Substitutions in a minibinder against the archaeal sulfur reduction protein DsrE

The binder covers a surface of DsrE formed by three helical stretches and the strands and loops beside them, where exposed hydrophobic side chains lie among charged ones. Everything said here about binding comes from computed structures and computed outcomes, and nothing is measured.

Target sequence: MSSKGVLYIVVSGLNDYKKAREALRIAEYQAGDGKNLAVMLQGDGINWIKESKEKRVKEIQTSIGVIHELGCPIFLCGASLNEEGLSPTMGDYKFNISSAPRRISQVVEKGWQLAVF

Starting minibinder, 74 residues: SLDAFLNSGRSSERQQRLREAFRELLRRKGVRGSAEELNQIVIDLILEFLRQFKEAGGKEKEFDSALREFIKQQ

Here is the predicted structure of the unmutated complex.
């Protein structure tokens, strides 16, 4: 059985860019170190998946892509997707739709830590 | 199931291959340091490669050749 992990929950969007940047910088490094983790985007953080020419959005999307390429799941809050009218896609990626309260409960039951940004 | 998803060996395979490739690179170049220092360099190389690959719009079929080229340039 793999060890407990960290679920990084990104609620911050572009209007709180530095918070989201720090969350993904930390998660990206841990993923590179082989730590068990997942990232959930919810609330304003769901908007990071939208197509954009904004440099800061592209930077965040690159980090999400790197984390995903390292095998860490990316969860998208279904309620947030519905509120914003978004498909669960970021460029060529299709991410997992999740109920945030259910997913959080499941990982906590497994002994995971939560890190909310 | 959620358990299968969260514990999938899929998530570790690419990470393991990248770590092995960059550890071998450091060994070949004779890079010295503590285990922790060498591991940090390996992490930095993994992240730099993946960022470059993603920013260039790299496709899955190009992954192995891109990795070899990245290593060659180090």
């Amino acid at each position: 059985m793999s060890s407990k992990g960290v679920l990084y929950i990104v609620v911050s969007g572009l209007n709180d860019y530095k918070k989201a940047r720090e969350a993904l910088r930390i998660a990206e490094y841990q993923a590179g170190d082989g730590k068990n983790l997942a990232v959930m985007l919810q609330g304003d953080g769901i908007n990071w998946i939208k197509e954009s020419k904004e440099k800061r959005v592209k930077e965040i999307q690159t980090s999400i892509g790197v984390i995903h390429e390292l095998g860490c799941p990316i969860f998208l809050c279904g309620a947030s997707l519905n509120e914003e009218g978004l498909s669960p896609t970021m460029g060529d990626y299709k991410f997992n739709i999740s109920s945030a309260p259910r997913r959080i409960s499941q990982v906590v039951e497994k002994g995971w830590q939560l890190a909310v940004f | 199931s959620l358990d299968a998803f969260l514990n999938s060996g899929r998530s570790s395979e690419r990470q393991q291959r990248l770590r092995e490739a960059f550890r071998e690179l450091l060994r070949r170049k004779g890079v010295r340091g503590s285990a922790e220092e060498l591991n940090q360099i390996v992490i930095d190389l993994i992240l730099e490669f993946l960022r470059q690959f993603k920013e260039a719009g790299g496709k899955e079929k190009e992954f192995d050749s891109a990795l070899r080229e990245f290593i060659k340039q180090q």

In the starting model, binder helix 1 lies against target P73, F75, R103, Q106, K110 and W112. Helix 2 reaches target G32, D33, G34, E69 and L70, and helix 3 runs across target E28, Y29, D33, T62, V66 and L70. Each trial makes one substitution in the working design, the best binder so far by prediction. Target residues are labelled as such, and all others belong to the binder.

1. The predicted effect of S11→T on binding is essentially nil. S11, in the loop after helix 1, rests against target G71, whereas threonine finds no lasting partner, and L47 also loses contact with target Y29. The small loop contact appears dispensable, and the working design is unchanged.

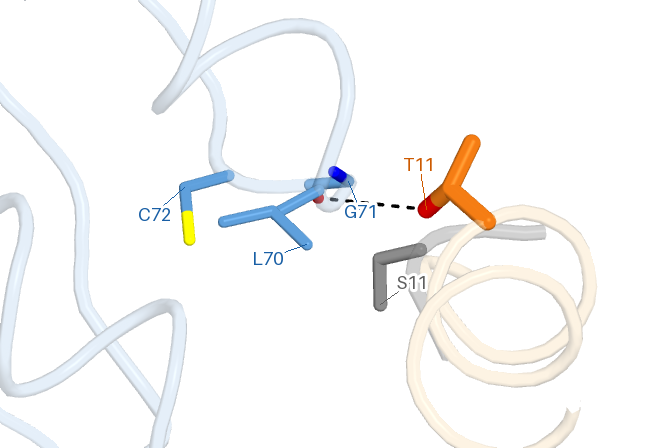
S11→T near target L70, G71 and C72, with the old side chain gray, the new one orange and target residues blue. The close-ups each come from a single predicted structure, whose polar contacts are dashed; the description keeps to bonds found in a majority of the models.

2. With R14→Y, the binder is predicted to rank below the working design. R14, in helix 2, forms a salt bridge with target E69, which the uncharged tyrosine only grazes. Q15 also loses target G32 and G34, and R19 its salt bridge to target D33. Loss of the charge pair at position 14 is a plausible cause, and arginine stays.

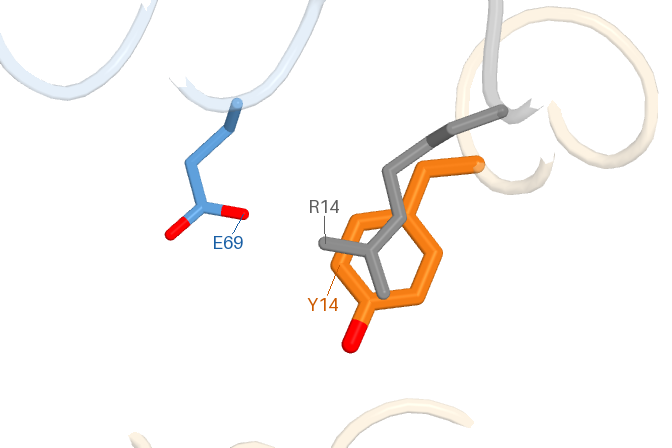
R14→Y beside target E69.

3. Here N39→Y is examined, and computed binding is diminished. N39, in helix 3, hydrogen-bonds to target D33. Tyrosine does too and adds a bond to that residue's backbone, but Q15 shifts its hydrogen bond from target G32 to target A31 and the R19 salt bridge disappears. The larger ring may disturb its surroundings more than the extra bonding repays, and it is not kept.

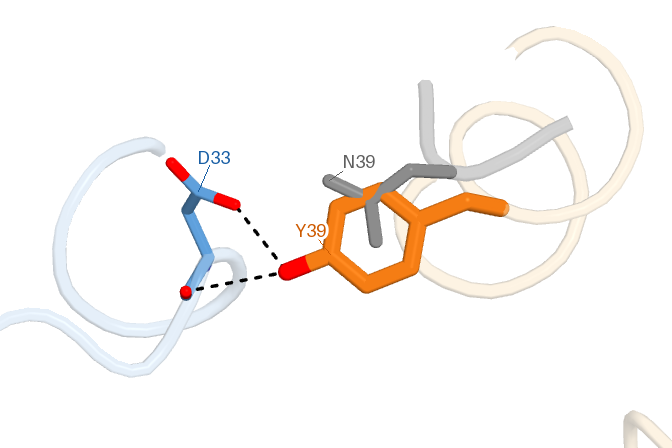
N39→Y beside target D33.

4. The modelled affinity of the L50→F variant is much lower than that of the working design. L50, in helix 3, sits on the hydrophobic pair of target V66 and L70. Phenylalanine keeps both and reaches target E69, while Q15 loses target G34 and R19 its salt bridge. A rigid ring may be too bulky to let the helices settle together, so leucine stays.

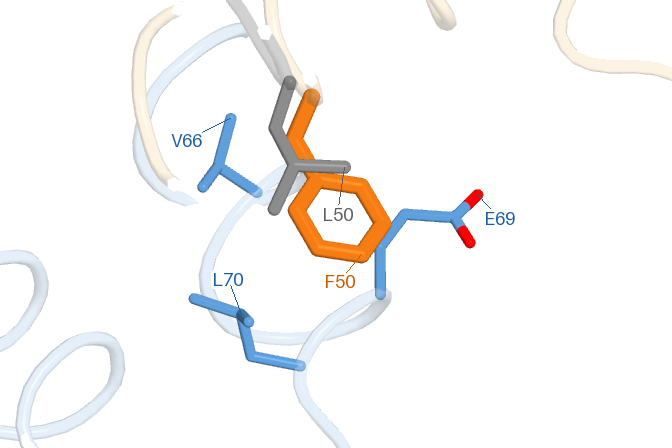
L50→F with target V66, E69 and L70.

5. The expected consequence of L18→F is weakened binding. L18, in helix 2, scarcely reaches target L70, and phenylalanine closes the gap. However, Q15 trades target G32 and G34 for the backbone of target L70, and R19 trades its salt bridge for a backbone hydrogen bond. Filling the gap seems to displace neighbouring contacts, and the substitution is dropped.

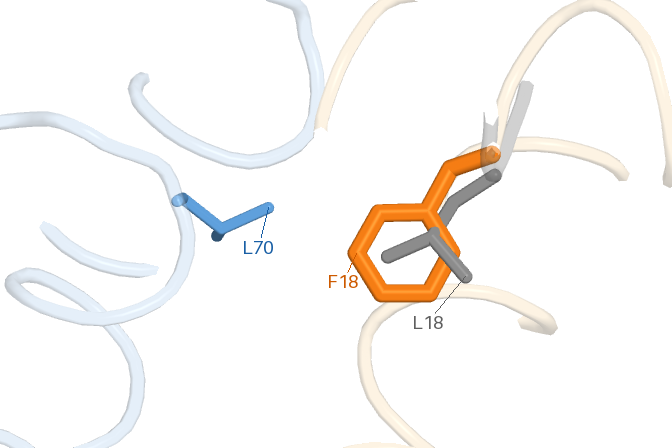
L18→F beside target L70.

6. Versus the working design, the L2→W variant is predicted to be the stronger binder. Leucine, at the start of helix 1, touches target R103 and Q106. Tryptophan spreads over target A38, P73, F75, R103 and V107 and hydrogen-bonds to target Q106. The broad indole, with its polar NH, probably suits this largely hydrophobic patch well enough to outweigh the contacts lost by F5 and R19. W2 is carried forward.

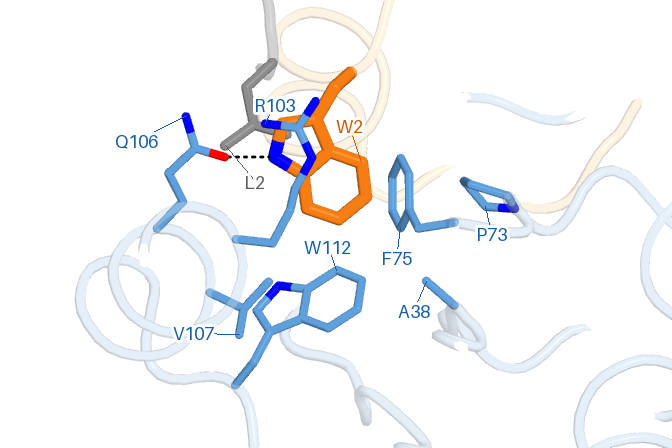
L2→W among target A38, P73, F75, R103, Q106, V107 and W112.

7. What I43→R does to predicted binding is reduce it. I43, in helix 3, lies over target Y29, G32 and D33. Arginine retains these contacts and adds a hydrogen bond to target Y29 and a salt bridge to target D33, while Q15 changes partners. Stripping water from a charged group may cost more than the new bonds return. Isoleucine stays.

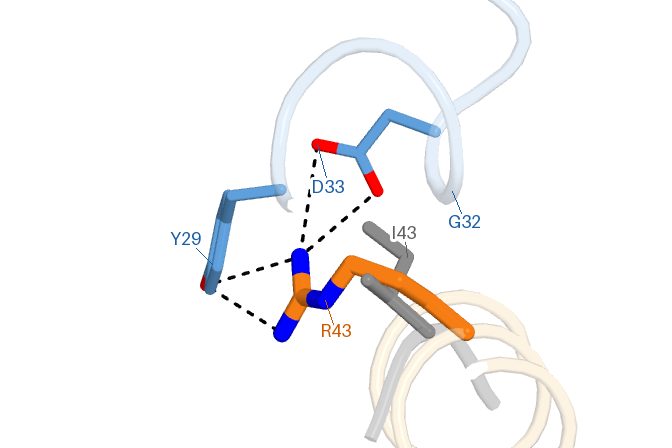
I43→R with target Y29, G32 and D33.

8. With L47→N, the binder falls far below the working design in predicted binding. L47, in helix 3, presses against target E28 and Y29, whereas asparagine offers only a hydrogen bond to the backbone of target E28. The loss of nonpolar packing in the middle of the interface likely dominates, despite new contacts from Q40 and R51. Leucine is retained.

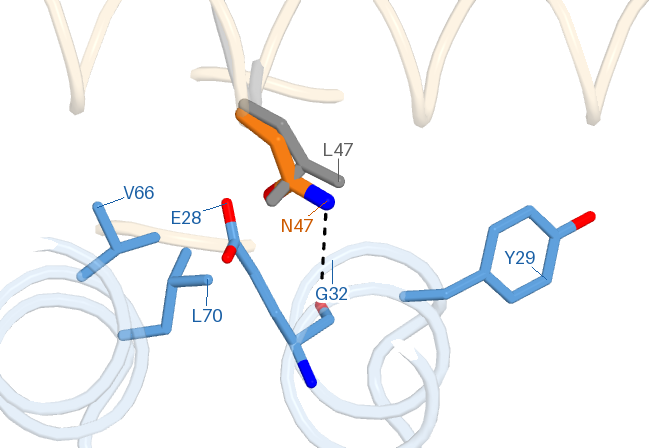
L47→N among target E28, Y29, G32, V66 and L70.

9. This trial examines R14→L, which diminishes modelled binding. Leucine leans on target E69 but cannot replace the salt bridge, and W2 slips off target P73. Since tyrosine also fares worse here, the positive charge seems to matter more than simple contact, and R14 remains.

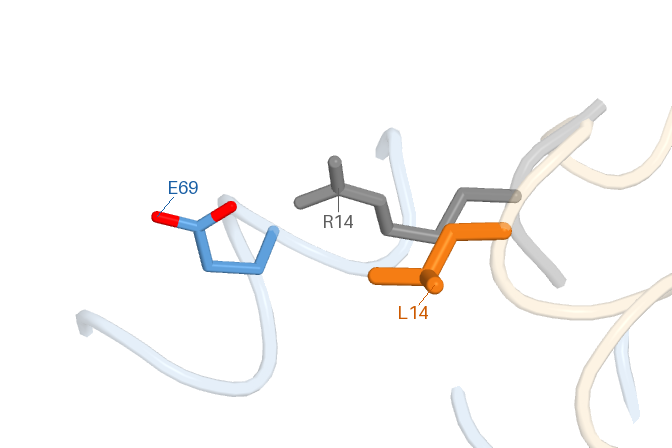
R14→L beside target E69.

10. The computed affinity of the K54→V variant is higher than that of the working design. K54, in helix 3, lies against target E69 and Y93 and hydrogen-bonds to the latter. Valine instead nestles against target T62, G65 and V66, where the glycine plausibly leaves room for a short, branched side chain. F53 now meets target E69, E55 meets target T62, and the R19 salt bridge returns, consistent with a closer fit. V54 joins W2 in the working design.

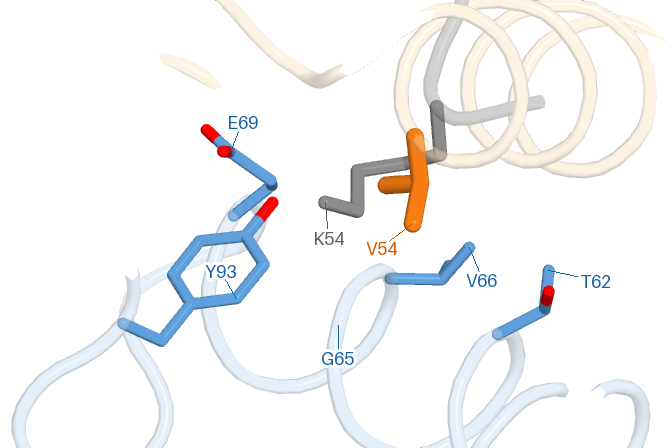
K54→V with target T62, G65, V66, E69 and Y93.

11. The predicted consequence of S8→Q is preserved binding. Neither side chain at this helix 1 position holds a contact with the target, and the R19 salt bridge lapses without evident cost. Serine stays.

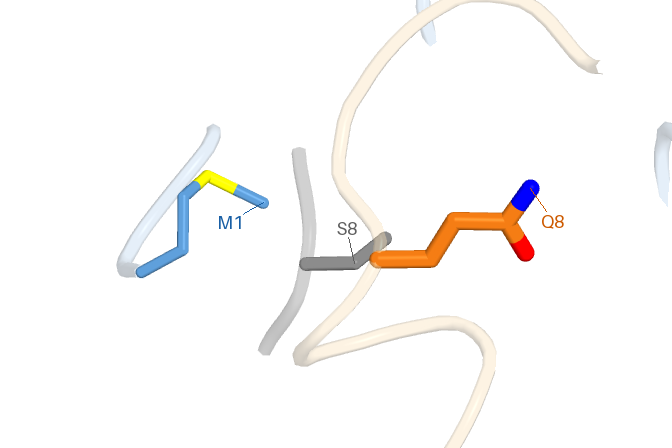
S8→Q with target M1.

12. Against the working design, the S11→L variant is expected to be an equally good binder. At this stage S11 only brushes target G34. Leucine settles onto it, while Q15 moves its hydrogen bonding from target G32 to the backbone of target A31 and G34. The exchange appears even and is not adopted.

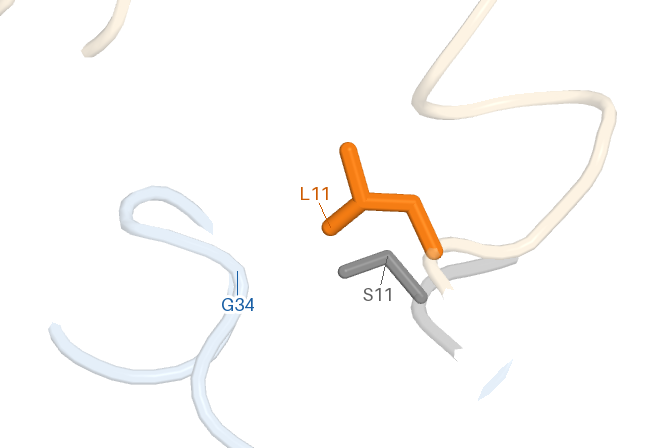
S11→L beside target G34.

13. F5→A does essentially nothing to computed binding. F5, in helix 1, covers target P73 and W112, while alanine hardly reaches the proline. L6 takes over the contact with target F75 from W2, but the contacts do not clearly explain why removing the ring costs so little. The working design keeps F5.

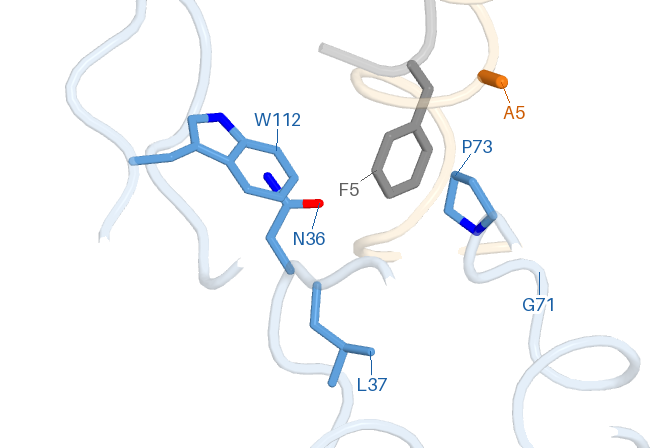
F5→A near target N36, L37, G71, P73 and W112.

14. With I43→V, the binder is predicted to rank alongside the working design. Valine covers target Y29, G32 and D33 as isoleucine does, although R19 lets go of target D33. Together with the arginine result, this suggests that a compact nonpolar side chain suffices here. I43 is retained.

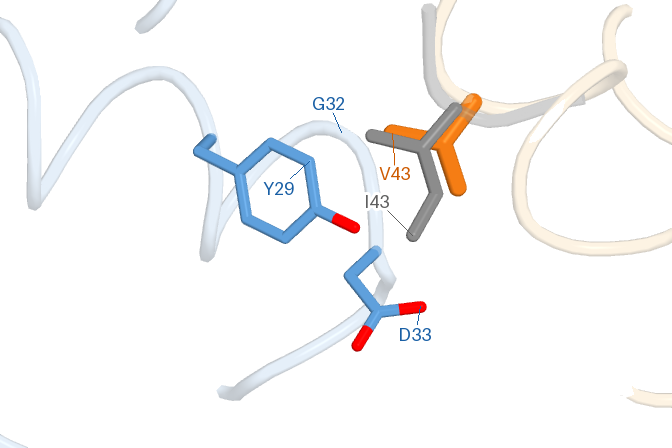
I43→V with target Y29, G32 and D33.

15. Here D3→A is examined, and modelled binding is unaffected. D3, in helix 1, pairs with target K110 in the starting model but has no persistent partner in the working design, nor does alanine. There is apparently little to lose, and D3 stays.

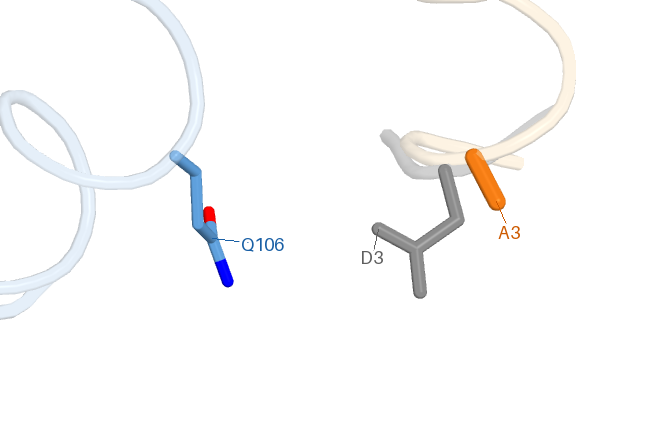
D3→A near target Q106.

16. The predicted affinity of the L50→W variant is lower than that of the working design. Like phenylalanine, tryptophan adds target E69 to leucine's contacts with target V66 and L70. Meanwhile W2 loses target R103, and Q15 loses target G32 and G34. Both aromatic results point to limited room, and leucine stays.

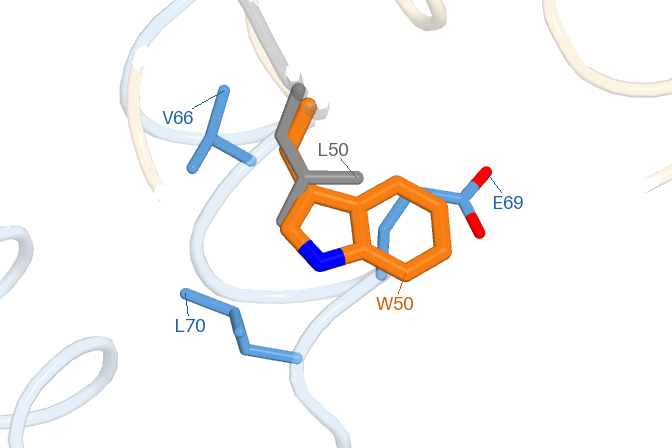
L50→W with target V66, E69 and L70.

17. The computed consequence of G9→R is preserved binding. G9, in the loop after helix 1, skims target N36, and arginine makes no stable contact, presumably facing solvent. Q15 loses target G32 and G34 here too, so that loss alone is a poor explanation for earlier declines. The substitution is not carried forward.

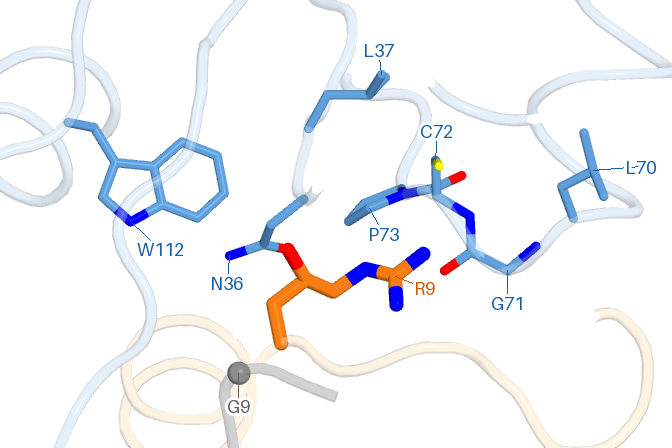
G9→R near target N36, L37, L70, G71, C72, P73 and W112.

The best design overall carries L2→W/K54→V. It is predicted to bind better than the starting design, and its interface is modelled with confidence.

Final sequence: SWDAFLNSGRSSERQQRLREAFRELLRRKGVRGSAEELNQIVIDLILEFLRQFVEAGGKEKEFDSALREFIKQQ

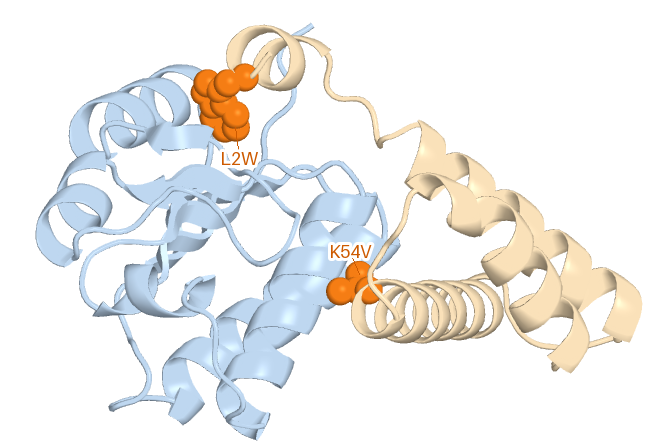
The final complex, with the target pale blue, the binder pale orange and the L2→W/K54→V side chains as orange spheres.

Against this target, the predictions favor a stripe of aliphatic side chains along helix 3. Position 43 takes isoleucine or valine over target Y29, G32 and D33, position 47 leucine against target E28 and Y29, position 50 leucine on target V66 and L70, and position 54 valine beside target G65. On helix 1 they favor tryptophan at position 2, spanning the patch around target P73, F75 and V107. On helix 2 they favor arginine at position 14, paired with target E69. Positions 3, 5, 8, 9 and 11 tolerate the substitutions tried, and the R19 salt bridge comes and goes without tracking the outcome.

The predictions disfavor polar or charged side chains within the stripe, especially asparagine at 47, as well as uncharged replacements at 14 and aromatic rings at 18, 39 and above all 50. Several of these add contacts yet lower predicted binding, so matching a side chain's size and polarity to its site appears to matter more than how much it touches.